Side-chain requirements for a nanobody against a nucleotidyltransferase domain-containing protein

A surface that mixes aromatic side chains, charged groups and exposed backbone poses a problem of chemical matching: burying nonpolar area favors association, but each polar group stripped of water needs a new partner. The site examined here, on a nucleotidyltransferase domain-containing protein, is such a surface, and the binder is a nanobody of 115 residues.

Target sequence: MTRDIQPLLRKIVEILVTEYQPERIILFGSRAYGESDRTSDIDLLILKETDKSFPKRWAEVCELTAEIVGTIPFSPLVITPAELEKRCAKGDQFFEEILTRGKVLYARRG

Starting nanobody: QVQLQESGGGLVQAGGSLRLSCAASGSFGIPSLLTWYRQAPGKQREWVATMDHIGFAFYASSVEGRFTLSRDNAKNTVYLQMNSLKPEDTAVYYCNLMTPRDEYWGQGTQVTVSS

A model of the two together, with the target as the first chain:
């Protein structure tokens, strides 16, 4: 039985919603699919409307969450809704899997 | 300590191609991002392309469709294939590695595209 990371995930979501204001946060990878152990990465897809470059978005999320995640492997994938739509239109199986098997942790209403 | 070494720059005519390499040595944290930036004289440094730790590539709109990232994990090297080069692609190209706690830069490689 893997350690329960739900309290940690809630704290990460709370900080991102408060300080970053994303459109959606989706947990994917082994922790979402029931295949994790205590060393598994926390893999988050973070949808955020922004004109910042990909590395700047990544750096911002990592800075906001650094104290909470500590040494746990944390892998934010920060993309815009338009970028996600473009990938799905091309039939990208990786993003399609995230959208069908991932766990939505947060979605902004309208 | 991480060291980055760019190579593959040079002079090429418009419409030509070049392949840049960024070889990384040393130990660094995971996850990490490997990014190409470029800077023309008198202009701000501009994001070109990023390969994330999973292996996905993201491109600035000005180069999408013309530039392609790939990597060779055995050589710990990321490549930037630059096709259909234009004079406005002339710049010093810098390799950057970013981890959650640290950022590393190469010294740059010059790309010059003549008309």
């Amino acid at each position: 039985m893997t350690r329960d990371i739900q309290p940690l995930l809630r704290k990460i979501v709370e900080i991102l919603v408060t300080e970053y204001q994303p459109e959606r946060i989706i947990l994917f990878g082994s922790r979402a699919y029931g295949e994790s152990d205590r060393t598994s990465d926390i893999d988050l897809l973070i949808l955020k409307e922004t004109d910042k470059s990909f590395p700047k978005r990544w750096a911002e999320v990592c800075e906001l969450t650094a104290e909470i995640v500590g040494t746990i492997p944390f892998s934010p994938l920060v993309i815009t809704p338009a970028e996600l739509e473009k990938r799905c239109a091309k039939g990208d199986q990786f993003f399609e899997e995230i959208l069908t098997r991932g766990k939505v942790l947060y979605a902004r209403r309208g | 300590q991480v060291q980055l070494q760019e190579s593959g720059g040079g002079l090429v005519q418009a419409g030509g191609s070049l392949r840049l390499s960024c070889a990384a040595s040393g130990s660094f944290g995971i996850p990490s991002l490997l990014t190409w930036y470029r800077q023309a004289p008198g202009k701000q440094r501009e994001w070109v392309a990023t390969m994330d730790h999973i292996g996905f590539a993201f491109y600035a709109s000005s180069v999408e469709g013309r530039f392609t990232l790939s990597r060779d994990n055995a050589k710990n090297t990321v490549y930037l294939q630059m096709n259909s080069l234009k004079p406005e692609d002339t710049a010093v190209y810098y390799c950057n590695l970013m981890t959650p706690r640290d950022e590393y830069w190469g010294q740059g490689t010059q790309v010059t595209v003549s008309s």

All structures and binding effects below come from calculation, not from experiment. Residues are numbered sequentially along each chain, not by an antibody scheme. Mutations are always in the nanobody, and each mutant is compared with the parent sequence, the best design up to that point.

1. Thr35Tyr and Phe56Val alter a CDR1 residue that grazes target Pro55 and a CDR2 ring that rests on target Phe94 and Phe95. The mutant comes out far behind in the prediction. No reliable binding pose emerges; crowding by tyrosine or the loss of the ring could be responsible.

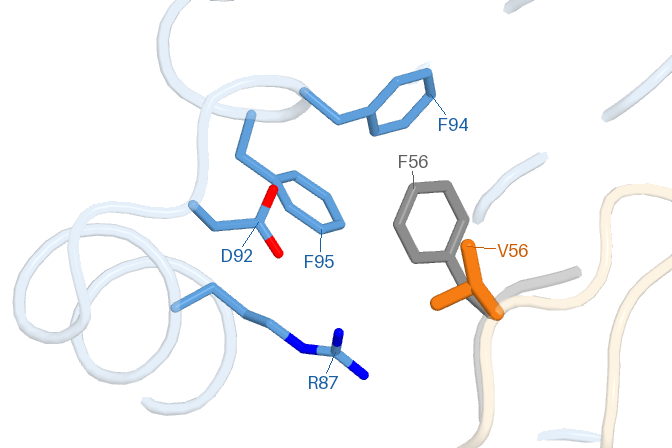
Phe56Val laid onto the parent's pose near target Arg87, Phe94 and Phe95, with the old side chain gray, the new one orange and target residues blue. Only one of the repeated predictions is pictured each time, with dashes for its possible hydrogen bonds; only those that persist from model to model count as bonds in the text.

2. In CDR2, Thr50Asp replaces a contact with target Phe54, and Ala57Lys a residue whose backbone hydrogen-bonds to target Arg87. The pair is expected to reduce affinity. The backbone bond survives, but Asp50 lies against target Phe54 and Pro55, where a carboxylate is probably costly to desolvate. Nanobody Ile54 also loses its aromatic contacts.

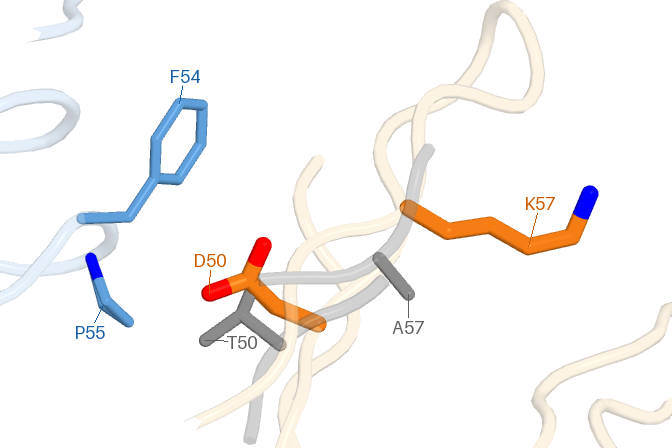
Thr50Asp and Ala57Lys, with target Phe54 and Pro55.

3. Met98Phe changes a CDR3 residue lying against Trp58 and Ala59 of a target helix. This mutant scores far below the parent sequence. It yields no dependable pose, suggesting that a rigid ring cannot fit where methionine does.

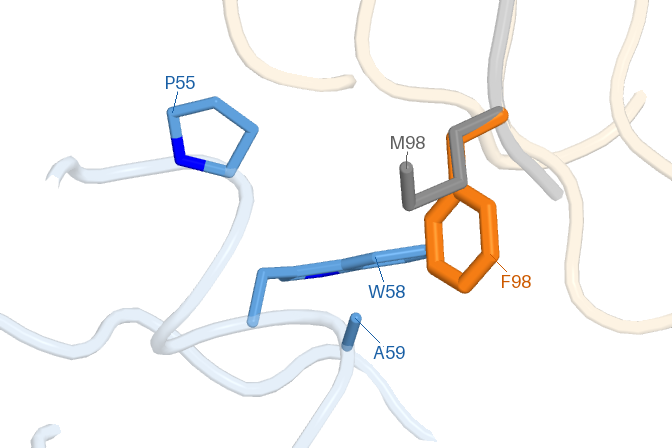
Met98Phe laid onto the parent's pose, beside target Pro55, Trp58 and Ala59.

4. Pro31Arg, in CDR1, removes a ring touching target Trp58, Phe74 and Ser75, while Phe56His alters the contact with target Phe94 and Phe95. Predicted affinity is essentially unchanged. Arg31 meets target Pro73 and His56 retains Phe94, while nanobody Phe58 gains contacts with target Arg87 and Phe95, perhaps compensating for those lost.

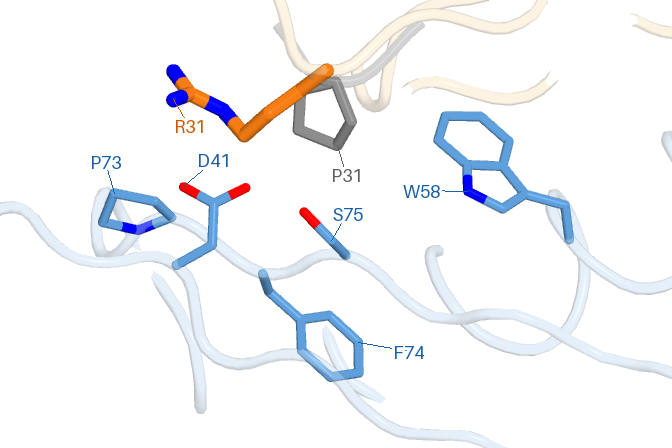
Pro31Arg, with target Trp58, Pro73, Phe74 and Ser75.

5. Ile54Asn puts an amide in place of a CDR2 side chain that touches target Phe28 and Phe94. It comes out ahead in the prediction and is carried forward. Asn54 keeps only the Phe28 contact, so the contacts do not explain the gain, although nearby target Asp43 and Ser75 may make a polar residue more suitable.

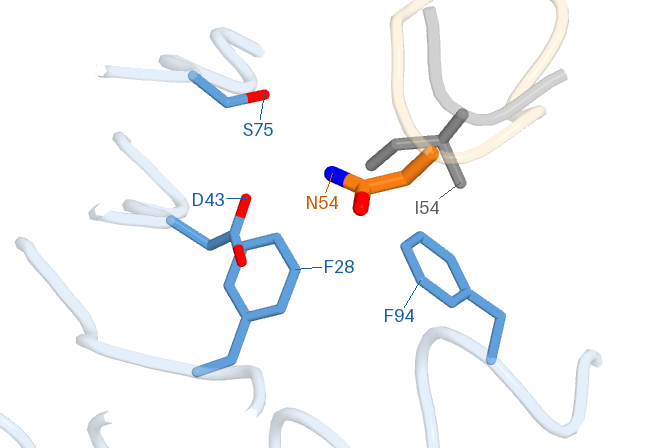
Ile54Asn, with target Phe28, Asp43, Ser75 and Phe94.

6. Pro31Asn replaces the proline, which now lies along target Pro73, Phe74 and Ser75. The mutant scores below the parent sequence. Asn31 hydrogen-bonds to the backbone of target Phe74, but nanobody Phe56 loses target Leu77 and Phe95. In this background, the bond apparently does not repay the lost packing.

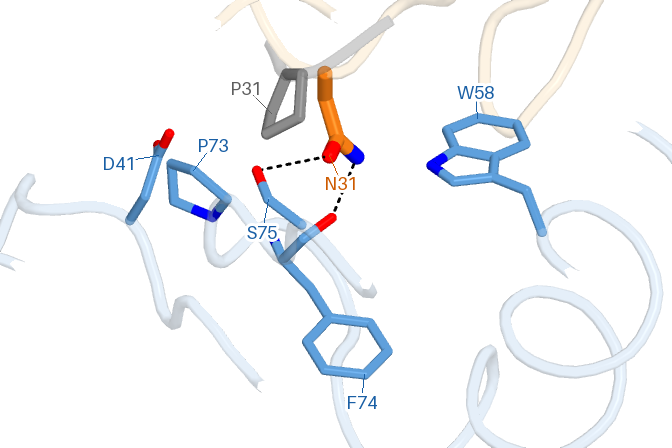
Pro31Asn, with target Pro73, Phe74 and Ser75.

7. The same Pro31Asn mutation is joined by Phe58Tyr, at a CDR2 ring touching target Phe54, Leu77, Ile79 and Glu83. Together they are expected to reduce affinity sharply. Asn31 bonds to the backbone of target Ile72 and Phe74, but Tyr58 retains only Phe54 and Leu77. Since Pro31Asn alone costs less, the added hydroxyl probably suits this largely nonpolar patch poorly.

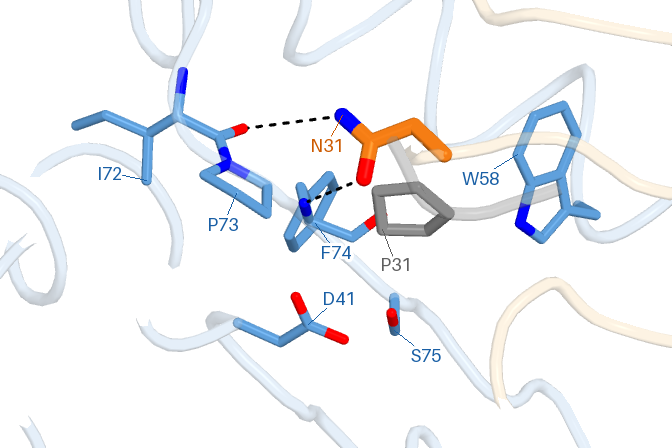
Pro31Asn, with target Ile72, Pro73, Phe74 and Ser75.

8. Pro31Val and Met98Leu make aliphatic exchanges against target Pro73 to Ser75 and against target Trp58 and Ala59, respectively. The mutant comes out level with the parent sequence. Val31 touches target Trp58, Pro73 and Phe74, and Leu98 keeps Trp58, so one nonpolar fit seems to be traded for another.

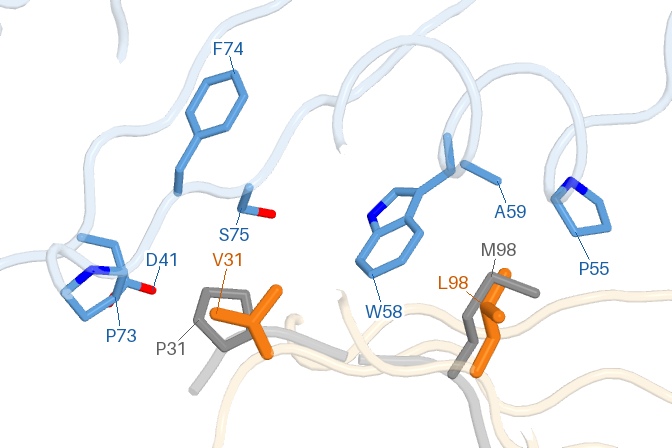
Pro31Val and Met98Leu, with target Trp58, Ala59, Pro73 and Phe74.

9. Phe58Tyr is combined with Met98Phe, changing the residues that cover target Phe54 and Leu77 and target Trp58 and Ala59. The prediction puts this mutant far behind. No trustworthy pose is found, as with Met98Phe alone, so little more is learned about the tyrosine.

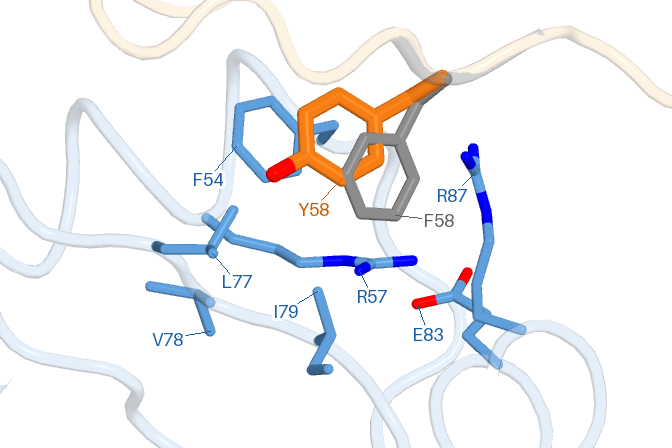
Phe58Tyr laid onto the parent's pose, near target Phe54, Leu77, Ile79 and Glu83.

10. Phe56Asp removes a ring that now touches target Leu77, Arg87, Phe94 and Phe95, and Ala57Asp changes the backbone partner of Arg87. A large reduction in affinity is expected. Asp56 only brushes target Phe94 and Asp57 scarcely reaches Arg87. The short carboxylates appear to sacrifice both packing and the hydrogen bond without forming a salt bridge.

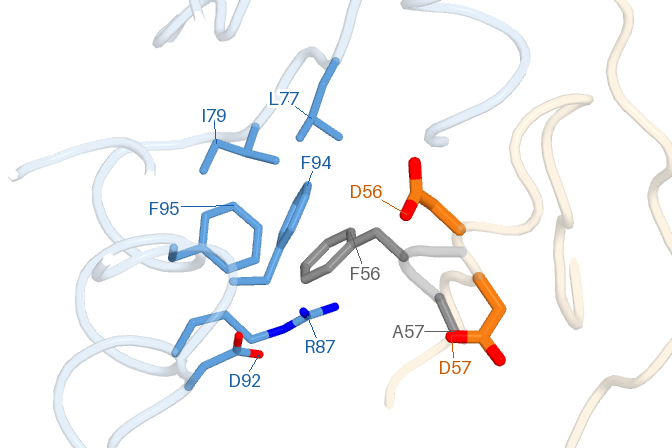
Phe56Asp and Ala57Asp, with target Leu77, Arg87, Phe94 and Phe95.

11. Pro31Asn, beside target Pro73 to Ser75, is paired with Phe56Arg, at the ring facing target Phe94 and its neighbors. The mutant scores above the parent sequence, and both mutations are kept. The pose shifts: Arg56 forms a salt bridge with target Asp43 while still touching Phe94, and Asn31 bonds to the backbone of target Ile72 and Phe74. Nanobody Asn54 gains hydrogen bonds to target Asp41 and Ser75, and target Arg87 trades its bond to nanobody Ala57 for a salt bridge with framework Glu64. Because Pro31Asn alone is unfavorable, arginine probably drives the gain, by itself or in cooperation with Asn31.

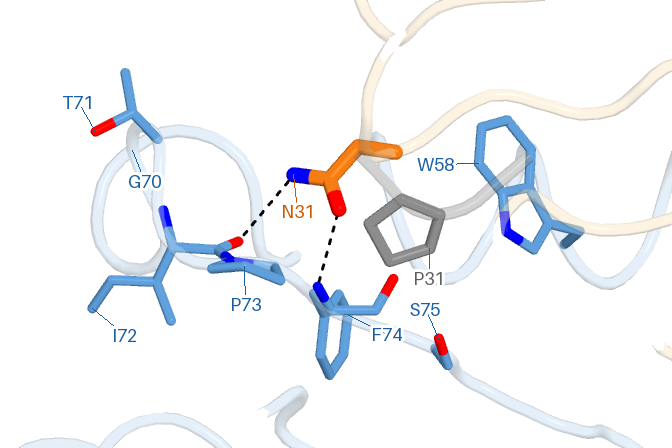
Pro31Asn, with target Ile72, Pro73, Phe74 and Ser75.

12. Leu33Val shortens a CDR1 side chain that spans target Phe54, Pro55 and Trp58. The prediction shows no clear difference, and leucine stays. Val33 touches only Trp58, suggesting that the other contacts are dispensable here.

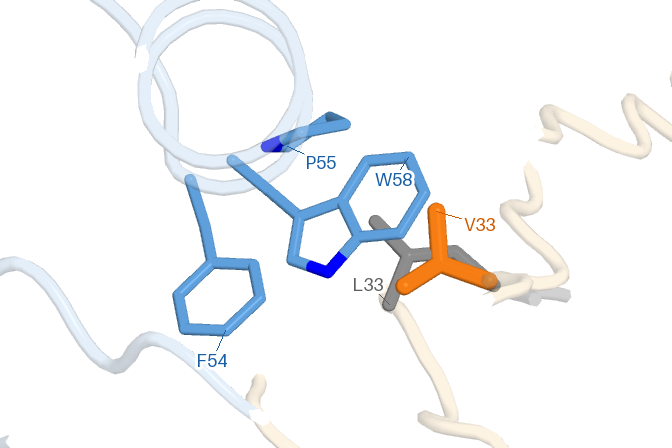
Leu33Val, with target Phe54, Pro55 and Trp58.

13. Ser32Tyr enlarges a CDR1 residue at the fringe of target Trp58, and Met98Leu changes the contact with target Trp58 and Ala59. The combination is expected to enhance affinity and becomes the parent sequence. Tyr32 remains peripheral, Leu98 sits against target Pro55 and Trp58, and nanobody Pro100 and His53 regain target Trp58 and Ser75, respectively. A closer fit to the helix is plausible, but neither mutation can be credited alone.

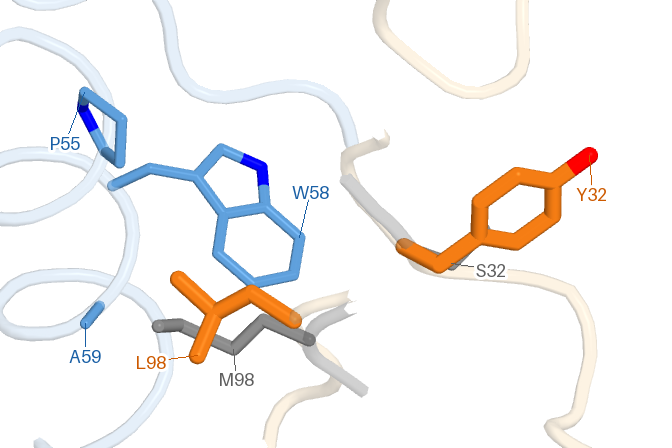
Met98Leu and Ser32Tyr, with target Pro55, Trp58 and Ala59.

14. Arg56His replaces the residue that pairs with target Asp43 and touches Phe94. The mutant falls behind in the prediction. His56 keeps Phe94 but not the salt bridge, and nanobody Glu64 loses its bridge to target Arg87. Histidine is probably too short and too weakly charged to stand in for arginine.

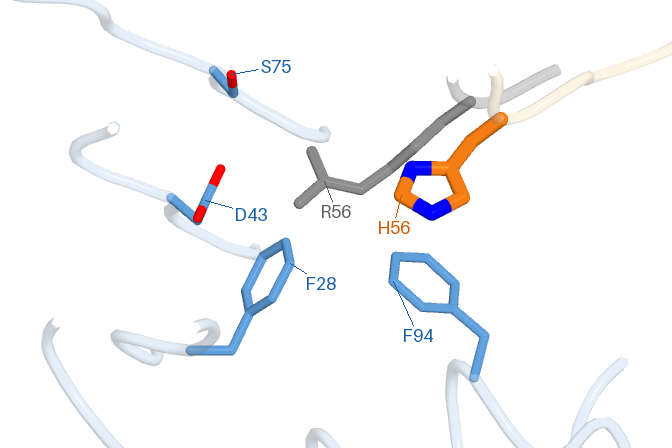
Arg56His, with target Asp43 and Phe94.

15. Ile30Val trims a CDR1 contact with target Pro73, and Arg56Thr replaces the partner of target Asp43 and Phe94. This mutant scores well below the parent sequence, by a large margin. The salt bridge disappears, and both new side chains make only glancing contact. Each may be too short, though their contributions cannot be separated.

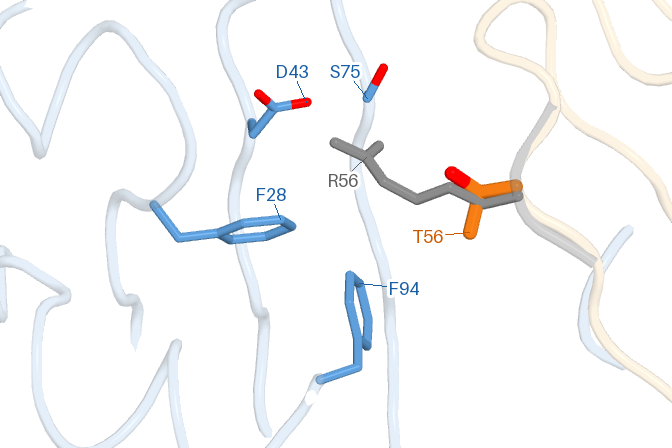
Arg56Thr, with target Asp43 and Phe94.

16. Tyr32Phe removes the hydroxyl from a ring that skirts target Trp58. Expected affinity holds steady, and tyrosine is retained. Phe32 is equally peripheral, so the hydroxyl seems to contribute little.

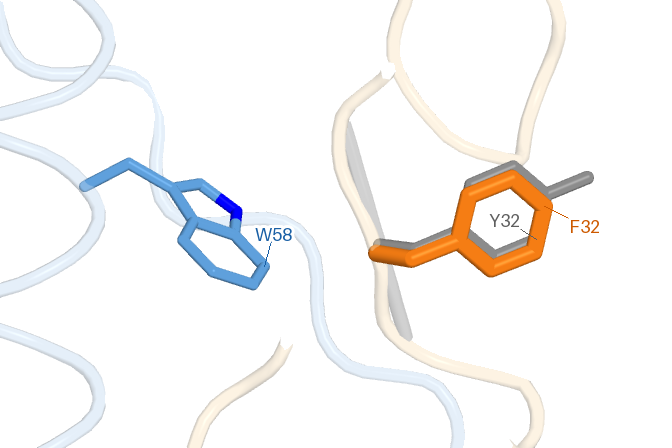
Tyr32Phe, with target Trp58.

17. Thr35Pro alters a residue that now rests against target Pro55. The mutant scores about the same as the parent sequence and is not adopted. Pro35 preserves the contact, which apparently needs no hydroxyl.

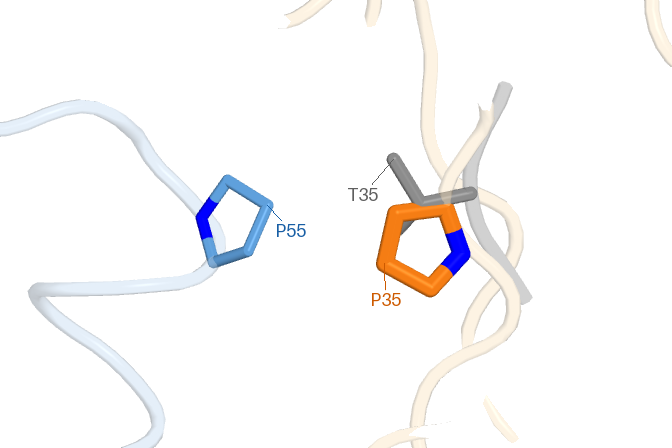
Thr35Pro, with target Pro55.

18. In CDR2, Asp52Gly removes a side chain that grazes target Ser75, and Asn54Asp changes the amide bonded to target Asp41 and Ser75. The pair is expected to reduce affinity. Gly52 makes no stable contact, and Asp54 keeps the Ser75 bond but brings negative charge close to target Asp41 and Asp43. Repulsion is the likely cause, although glycine may also loosen the loop.

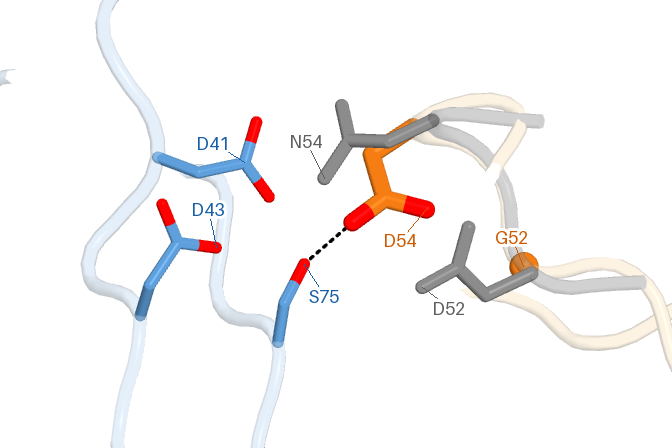
Asn54Asp and Asp52Gly, with target Asp41, Asp43 and Ser75.

The best design overall is mutant 13, carrying Pro31Asn, Ser32Tyr, Ile54Asn, Phe56Arg and Met98Leu. It comes out far ahead of the starting nanobody in the prediction, with a confidently modelled interface.

Final nanobody: QVQLQESGGGLVQAGGSLRLSCAASGSFGINYLLTWYRQAPGKQREWVATMDHNGRAFYASSVEGRFTLSRDNAKNTVYLQMNSLKPEDTAVYYCNLLTPRDEYWGQGTQVTVSS

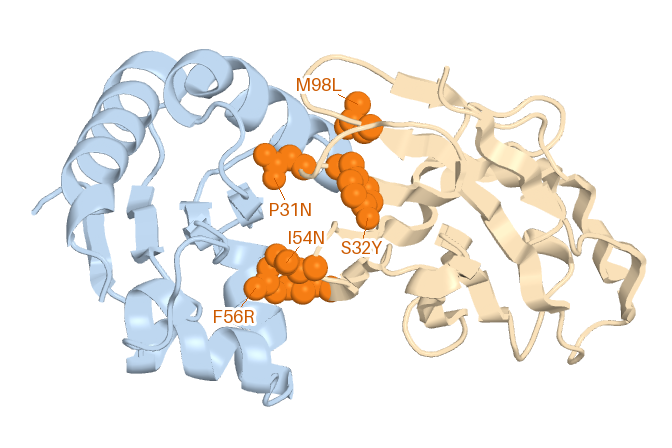
The final complex, with the target pale blue, the nanobody pale orange and side chains that differ from the start as orange spheres.

The predictions favor a binder that covers the target's nonpolar helix face and complements its acidic residues. Target Phe54, Pro55 and Trp58 are covered by nanobody Leu33, Thr35, Trp47, Thr50, Leu98 and Pro100, with Phe58 extending to target Leu77. Position 98 suits leucine or methionine, and position 58 is best left as phenylalanine. Around target Asp41, Asp43 and Ser75, the favored partners are the hydrogen-bonding His53 and Asn54 and the long, cationic Arg56, which also touches target Phe94. Alongside that arginine, nanobody Asn31 bonds to the target's exposed backbone, Ile30 meets target Pro73 and Glu64 pairs with target Arg87. Nanobody positions 32, 33 and 35 tolerate modest changes. The predictions argue against phenylalanine at 98 and tyrosine at 58 and, less certainly because they appear only in double mutants, against small side chains at 56 and aspartate at 50, 54, 56 or 57.